User: The target is the flagellar protein FliT from Thalassomonas: MDKNKLVLSMRKNITLLTKAMVVAANDFQINRVAELDQKVTQLLSQLIDKPELRNALKTELDALYQSHQRLLQDCRLGRDAIRESLKYLQKNKEGLLAYQEMDEQ

The starting nanobody, numbered sequentially rather than by an antibody scheme, is: QVQLQESGGGLVQPGGSLRLSCAASGFTFSDYYMRWYRQAPGEEREFVAFISGRLGTTNYADSVKGRFTISRDNGKNTLYLQMNSLKPEDTAVYFCVAFNWSFDPSWGQGTQVTVSS

Predicted starting complex, target first:
């Protein structure tokens, strides 16, 4: 595969991933955060050793970075809010246990 | 000034196991992606495994998938590589690498892993 075709393919993939992360953040899709982080991890793993590719994709990577940081921040805030709510309600055994699954460790 | 120190390397028989550690200091460990690379004599450095900072999302080279497990303990600022079912082709110096979105990686000194009868 020539270098230009690889750059175009990766640009498209990064742009799609950025859009997915923006949608997940806007729609508070906390359950997708791990999936999207896996895709970012795979992408970064491909790019770490390829500085020419990174330079060619700098604009797209900057946008991806910003959307990824926003998603992680929104995930942290949503998880913290659920934890506080669950602490408050745990004595009453109401059906909020499903929210604890978002704090998987 | 990122500081990384690997340990846990050594000599092991084929089929054996080792656990590598990488102690980290001088930065907010949970904000950094961590990697293991390896380099056999006369070869270029080869990616082994990658783990994200806060969520711990992992990715592996095909050659180690199912045999190696990368993990981190952000409370102890330590990265791990559990290596099972070791083969002679796993013989290499293994490097711990700290990485963020500036793509300016910091490397440890390496630890030797030798898989031989």
């Amino acid at each position: 595969m020539d270098k230009n075709k690889l750059v175009l393919s990766m640009r498209k993939n990064i742009t799609l991933l950025t859009k997915a992360m923006v949608v997940a953040a806007n729609d508070f899709q906390i359950n997708r955060v791990a999936e999207l982080d896996q895709k970012v991890t795979q992408l970064l793993s491909q790019l770490i050793d390829k500085p020419e590719l990174r330079n060619a994709l700098k604009t797209e990577l900057d946008a991806l970075y910003q959307s990824h940081q926003r998603l992680l921040q929104d995930c942290r805030l949503g998880r913290d809010a659920i934890r506080e709510s669950l602490k408050y309600l745990q004595k009453n055994k109401e059906g909020l246990l499903a929210y604890q699954e978002m704090d998987e460790q | 000034q990122v500081q990384l120190q690997e340990s846990g390397g050594g000599l092991v028989q084929p089929g054996g196991s080792l656990r590598l550690s990488c102690a980290a200091s001088g930065f907010t460990f949970s904000d950094y992606y961590m990697r293991w690379y390896r380099q056999a004599p006369g070869e270029e450095r080869e990616f082994v495994a990658f783990i994200s900072g806060r969520l711990g999302t992992t990715n592996y080279a095909d050659s180690v998938k199912g045999r190696f497990t990368i993990s981190r303990d952000n409370g102890k600022n330590t990265l791990y590589l559990q290596m099972n079912s070791l083969k002679p082709e796993d013989t290499a110096v293994y490097f711990c690498v700290a990485f963020n979105w500036s793509f300016d990686p910091s490397w440890g000194q390496g630890t030797q892993v030798t898989v031989s009868s």

Reply: All structures and affinity changes here are computed by a model, not measured.

User: What happens with isoleucine in place of the binder's Phe99?

Reply: This edit is expected to reduce affinity. Phe99, in CDR3, rests against the target's Ile48. Isoleucine is also hydrophobic, but smaller and branched, and with it the model cannot place the binder reliably, so there are no new contacts to explain the loss. The starting design remains the running best.

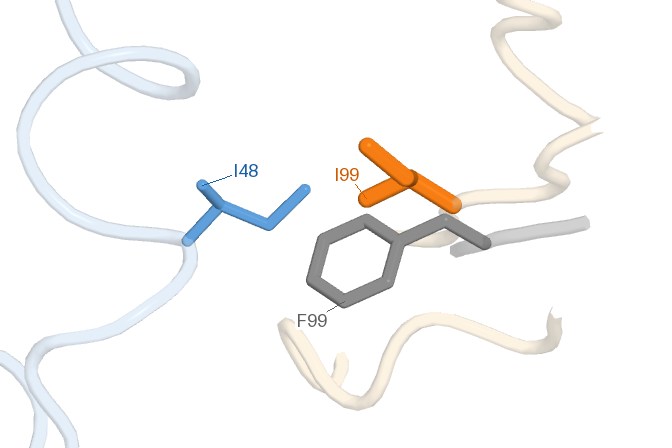
Isoleucine in place of Phe99 near Ile48, with the old side chain gray, the new one orange and target residues blue. Here and below, any dashes link polar atoms that lie close in one sampled model; the discussion ignores those that don't recur across predictions.

User: And lysine in place of Thr57, in CDR2?

Reply: Affinity is expected to fall. Thr57 hydrogen-bonds to the target's Asp37 and lies against Asp37 and Gln38. Lysine might seem a natural partner for aspartate, but the resulting complex is uncertain. Its long chain may not fit where a short hydroxyl side chain does. Thr57 stays.

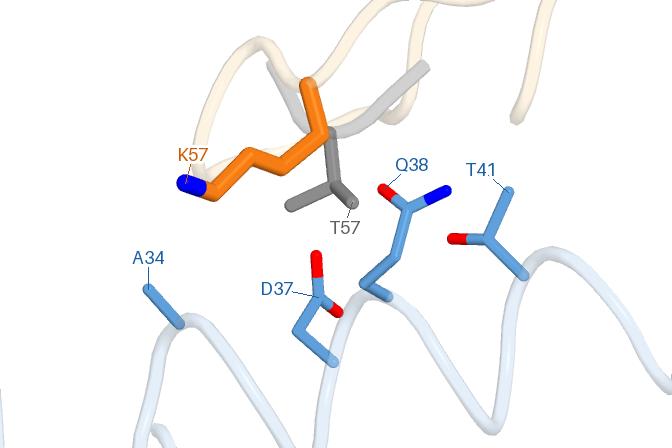
Lysine in place of Thr57, with the target's Ala34, Asp37, Gln38 and Thr41.

User: What about lysine in place of Ser52?

Reply: That is also expected to reduce affinity. Ser52, in the same loop, makes its own hydrogen bond to the target's Asp37, and the lysine variant has no trustworthy docked structure. A nearby opposite charge apparently cannot substitute for a small, well-placed donor, so the edit is dropped.

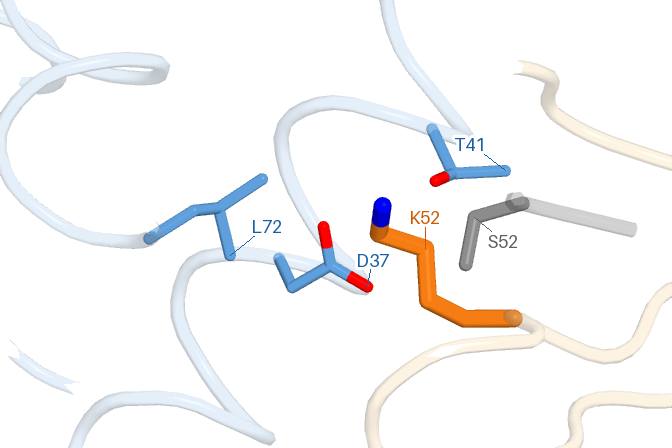
Lysine in place of Ser52, with the target's Asp37, Thr41 and Leu72.

User: How does glutamine in place of Pro105 fare?

Reply: It is expected to enhance affinity. Pro105, in CDR3, has no lasting contact with the target, whereas glutamine reaches the target's Ile48. The binder's Tyr33 also picks up Thr41, and its Phe103 picks up Leu47. In exchange, the binder loses hydrogen bonds from Tyr37 to Asp49 and from the Thr58 backbone to Gln38, along with Phe50's contact with Leu44. Removing proline's backbone constraint may let the loop settle differently. This becomes the running best.

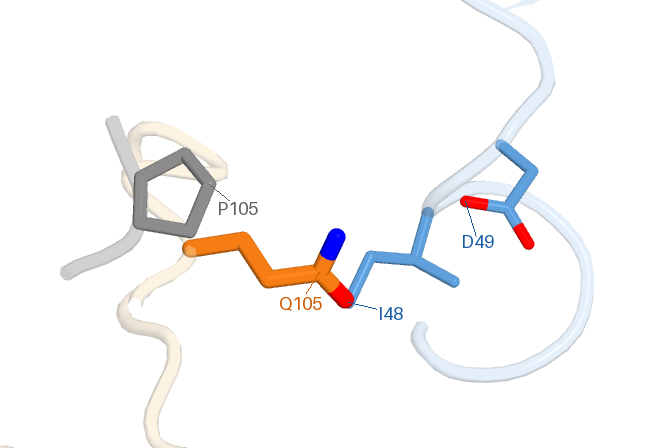
Glutamine in place of Pro105, with the target's Ile48 and Asp49.

User: With Gln105 kept, what does phenylalanine in place of Tyr33 do?

Reply: The model expects it to reduce affinity. Tyr33, in CDR1, lies against the target's Thr41 and Leu44, and phenylalanine keeps only Leu44. The binder's Phe99 also slips off Leu44, and its Gln105 off Ile48. Only a hydroxyl has been removed, so that group may extend the ring's reach or help position it. Tyrosine is retained.

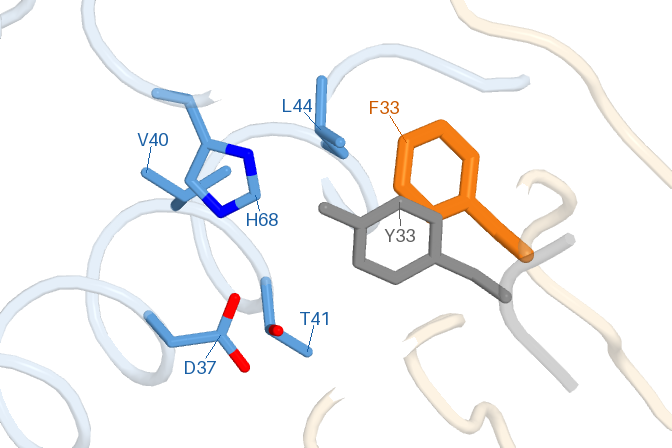
Phenylalanine in place of Tyr33, with target residues including Thr41 and Leu44.

User: And glycine in place of Tyr33?

Reply: A large drop in affinity is expected. Glycine removes the whole side chain that covers the target's Thr41 and Leu44, and the model no longer settles on a binding arrangement. The likely costs are an empty space and a looser CDR1 backbone. The running best is unchanged.

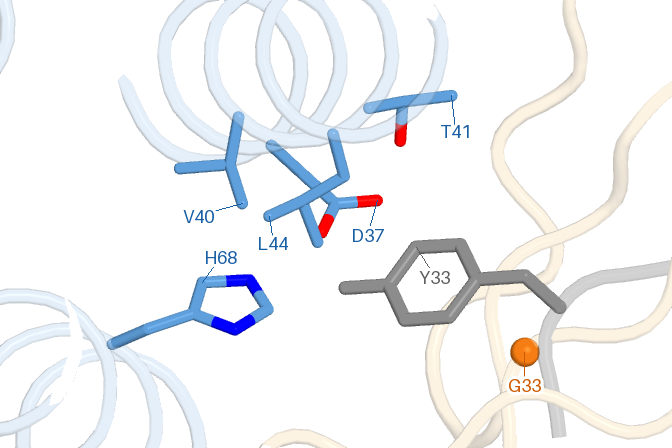
Glycine in place of Tyr33, with the target's Asp37, Val40, Thr41, Leu44 and His68.

User: What does asparagine in place of Phe103 do?

Reply: It is expected to reduce affinity sharply. Phe103, in CDR3, sits against the target's Leu44, Leu47, Ile48 and Arg54, a largely hydrophobic patch. With asparagine, the binder's placement is unreliable. A short polar amide is probably a poor cover for that surface, and the ring stays.

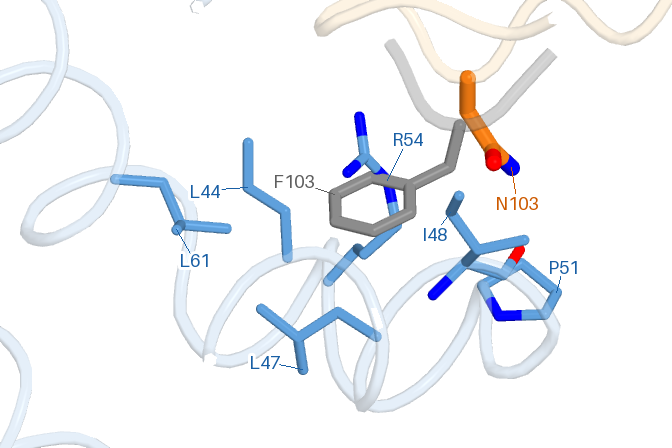
Asparagine in place of Phe103, with target residues including Leu44, Leu47, Ile48 and Arg54.

User: What about serine in place of Thr57?

Reply: This edit is expected to enhance affinity greatly. Serine keeps threonine's hydrogen bond to the target's Asp37 and its packing against Asp37 and Gln38, while adding contact with Thr41 and a hydrogen bond to the Gln38 backbone. The binder's framework Tyr37 regains its hold on Asp49, and its Phe50 returns to Leu44, although Phe99 leaves Leu44 and Gln105 leaves Ile48.

Shedding the methyl group plausibly lets the hydroxyl nestle closer to the helix, which also fits lysine's poor showing here. The running best now carries Ser57 and Gln105.

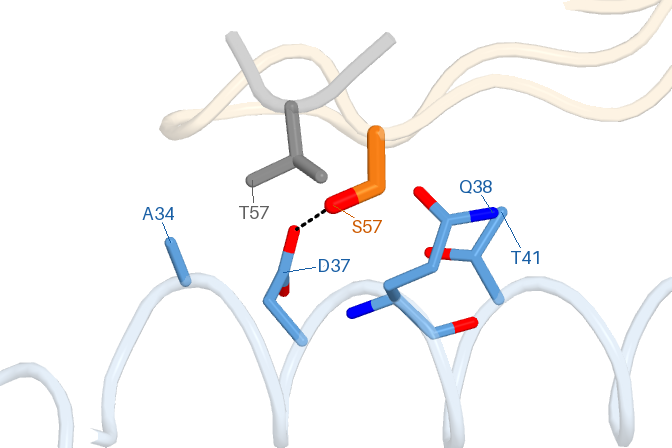
Serine in place of Thr57, with the target's Ala34, Asp37, Gln38 and Thr41.

User: On that design, how does threonine in place of Tyr33 do?

Reply: Much lower affinity is expected. Threonine only grazes the target's Thr41 and misses Leu44. The binder's CDR2 finds new contacts with Ala34 and Gln42, but its Arg35 loses a hydrogen bond to the Ser45 backbone and its Tyr37 lets go of Asp49. Alongside phenylalanine and glycine, this suggests that the position needs both the ring and the hydroxyl at its tip. Tyr33 stays.

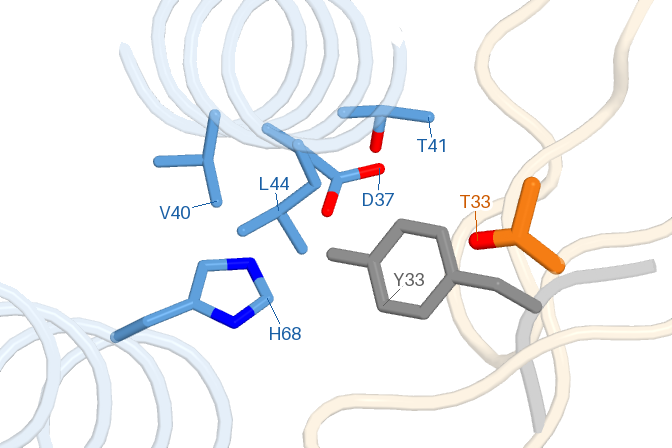
Threonine in place of Tyr33, with target residues including Thr41 and Leu44.

User: And glutamine in place of Asn59?

Reply: Affinity is expected to stay about the same. Asn59, in CDR2, hydrogen-bonds to the target's Ser45. The longer glutamine trades that bond for packing against Thr41, Gln42 and Ser45, while the binder's Tyr37 loses its packing on Asp49. The gains and losses seem to cancel, and the running best keeps asparagine.

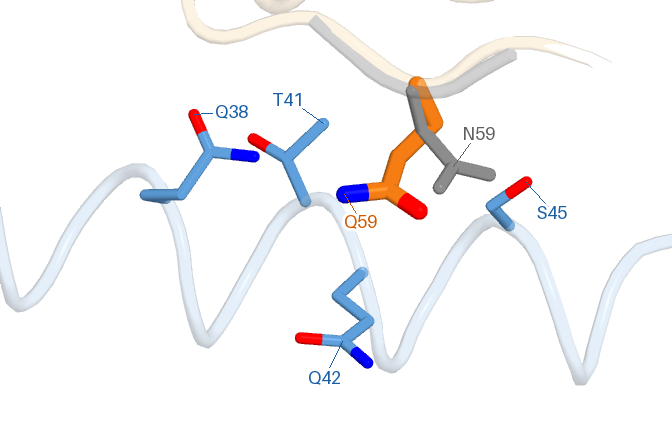
Glutamine in place of Asn59, with the target's Gln38, Thr41, Gln42 and Ser45.

User: What happens with glutamine in place of Phe103?

Reply: The edit is expected to reduce affinity substantially. Glutamine just brushes the target's Arg54 and gives up Leu44, Leu47 and Ile48. The binder's Ser52 also loses Thr41. Its Gln105 moves onto Ile48 and hydrogen-bonds to that residue's backbone, but this apparently cannot make up for the missing ring. Phe103 is kept.

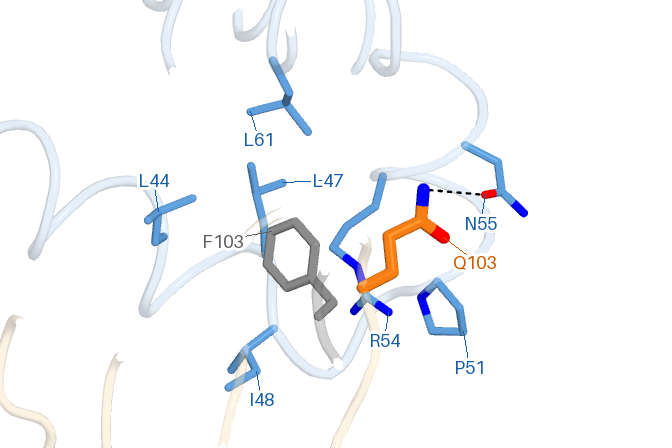
Glutamine in place of Phe103, with target residues including Leu44, Leu47, Ile48 and Arg54.

User: How about glutamate in place of Phe99?

Reply: Here the model expects a steep fall in affinity. Phe99 has a nonpolar partner in the target's Ile48, and with glutamate no dependable complex emerges. Putting a carboxylate against a hydrocarbon side chain would strip away its water with nothing in return, which may be the reason. The edit is discarded.

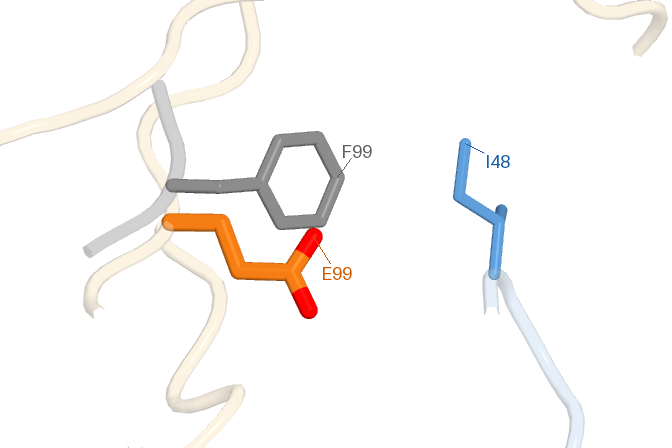
Glutamate in place of Phe99, beside the target's Ile48.

User: And asparagine in place of Arg35?

Reply: That is expected to reduce affinity by a wide margin. Arg35, in CDR1, forms a salt bridge with the target's Asp49, hydrogen-bonds to the Ser45 backbone and lies along Ile48. Asparagine retains only a faint touch on Ile48, and the binder's Ser52 loses Thr41. Arginine's length and positive charge both appear useful, so it remains.

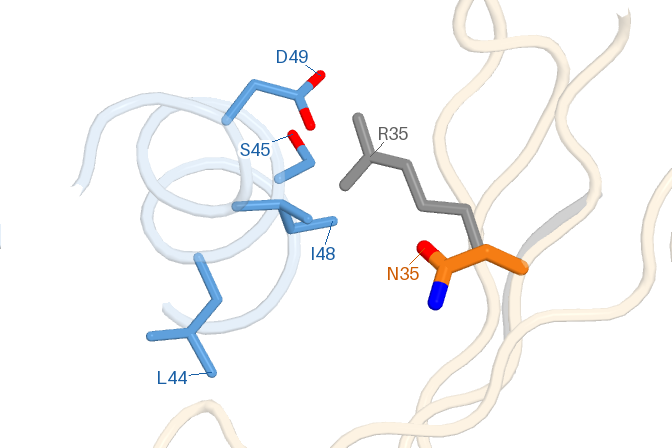
Asparagine in place of Arg35, with the target's Leu44, Ser45, Ile48 and Asp49.

User: What does aspartate in place of Phe99 do?

Reply: Expected affinity is far lower. Aspartate still touches the target's Ile48, but the binder's Arg35 loses its bond to the Ser45 backbone, its Phe50 comes off Ile48 and its Ser52 comes off Thr41. As with glutamate, negative charge seems unwelcome here, even when the contact itself survives. The running best stands.

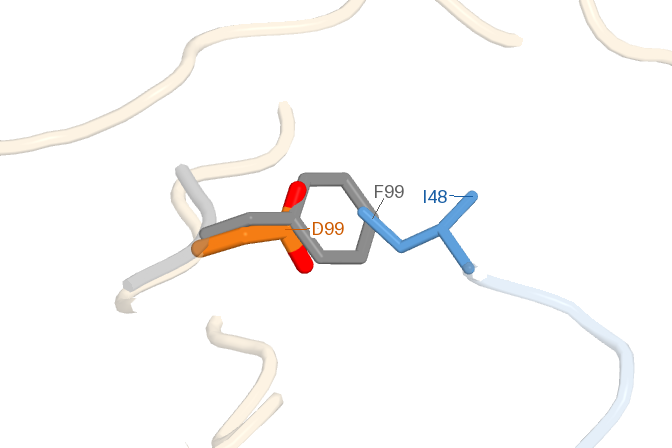
Aspartate in place of Phe99, beside the target's Ile48.

User: What about glutamate in place of Phe103?

Reply: It is expected to reduce affinity markedly. Although the ring it replaces touches the target's positively charged Arg54, glutamate makes no persistent contact there or with Leu44, Leu47 or Ile48. The binder's Arg35 also loses the Ser45 backbone, and its Ser52 loses Thr41. Every polar replacement points to a need for hydrophobic bulk, and phenylalanine stays.

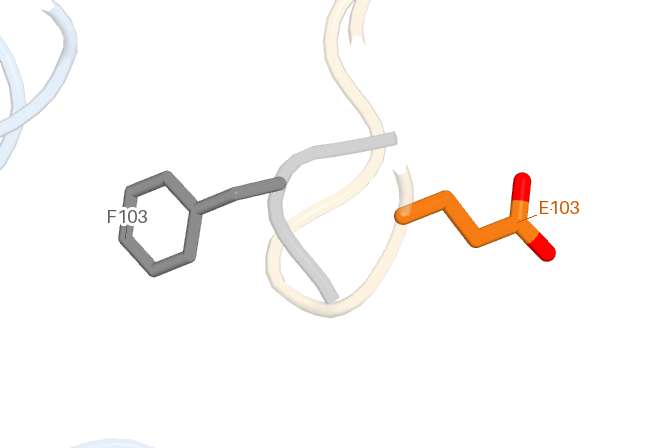
Glutamate in place of Phe103, with the old binder overlaid on the new pose and no target residue near enough to draw.

User: What does isoleucine in place of Phe99 do in the running best, with Ser57 and Gln105 present?

Reply: This time it is expected to enhance affinity. Isoleucine rests on the target's Ile48 just as phenylalanine does. The binder's Phe103 shifts from Leu47 to Leu61, and its Ser52 loses Thr41. These small changes do not clearly explain the gain.

The same edit is unfavorable in the starting design, so its effect appears to depend on Ser57, Gln105 or both, and these steps cannot separate them. Ile99 joins the running best.

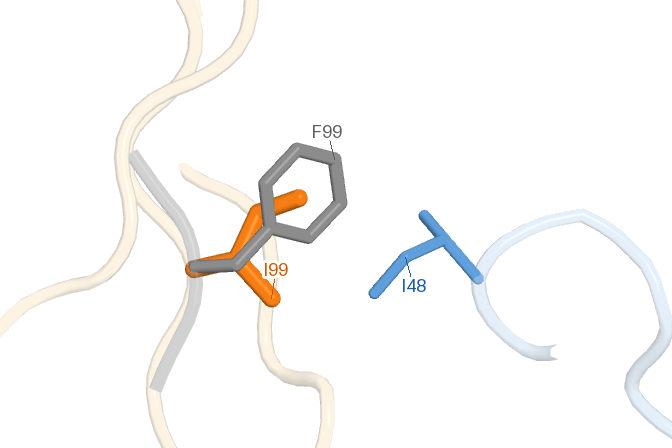
Isoleucine in place of Phe99, beside the target's Ile48.

User: And alanine in place of Thr58?

Reply: No real change in affinity is expected. This CDR2 residue hydrogen-bonds to the target's Gln38 through its backbone, which alanine does equally well, so the side chain probably matters little. Elsewhere, the binder's Ser52 gains Thr41 and its Arg54 gains Leu72, while its Asn59 loses packing on Ser45. The running best keeps Thr58.

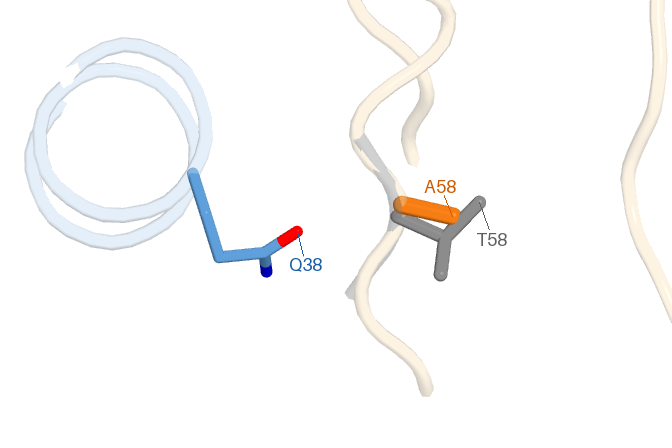
Alanine in place of Thr58, beside the target's Gln38.

User: Which design is best overall?

Reply: The one with serine in place of Thr57, isoleucine in place of Phe99 and glutamine in place of Pro105. Its interface is modelled with confidence, and it is expected to have much higher affinity than the starting design.

Its sequence is: QVQLQESGGGLVQPGGSLRLSCAASGFTFSDYYMRWYRQAPGEEREFVAFISGRLGSTNYADSVKGRFTISRDNGKNTLYLQMNSLKPEDTAVYFCVAINWSFDQSWGQGTQVTVSS

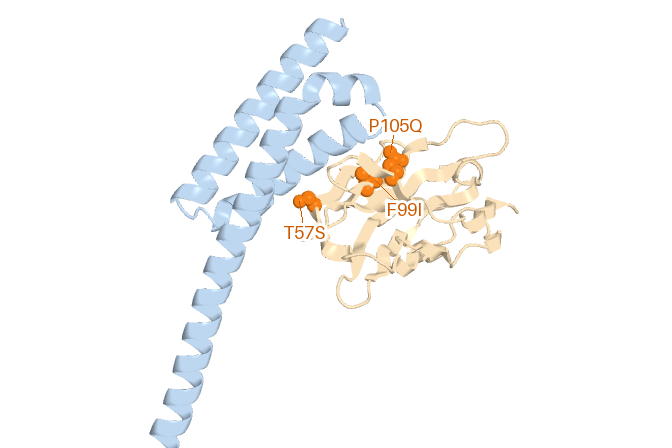
The final complex, with the target pale blue, the binder pale orange and the side chains that differ from the start as orange spheres.

User: So what does this target want from a binder?

Reply: The predictions favor hydrophobic cover for the helical surface around the target's Leu44 and Ile48. The binder supplies it with tyrosine at 33, phenylalanine at 103 and a nonpolar residue at 99, where isoleucine is preferred only with Ser57 and Gln105 present. The binder's Phe50 joins them, its Trp101 lies against Val40, Leu44, Leu64, Tyr65 and His68, and its Leu55 against Val33, Asp37 and Leu72, though no step tests these residues.

On either side, the predictions favor well-fitted polar partners. The target's Asp37 takes hydrogen bonds from small serines at binder positions 52 and 57, while its Asp49 pairs with the binder's Arg35 and Tyr37. Glutamine is preferred to proline at 105, although its direct contact does not persist. Position 58 tolerates alanine, and 59 tolerates glutamine.

The edits to avoid, by these predictions, are lysine at 52 or 57, trimming Tyr33, swapping Arg35 for a short neutral residue, acids at 99, and polar or acidic side chains at 103.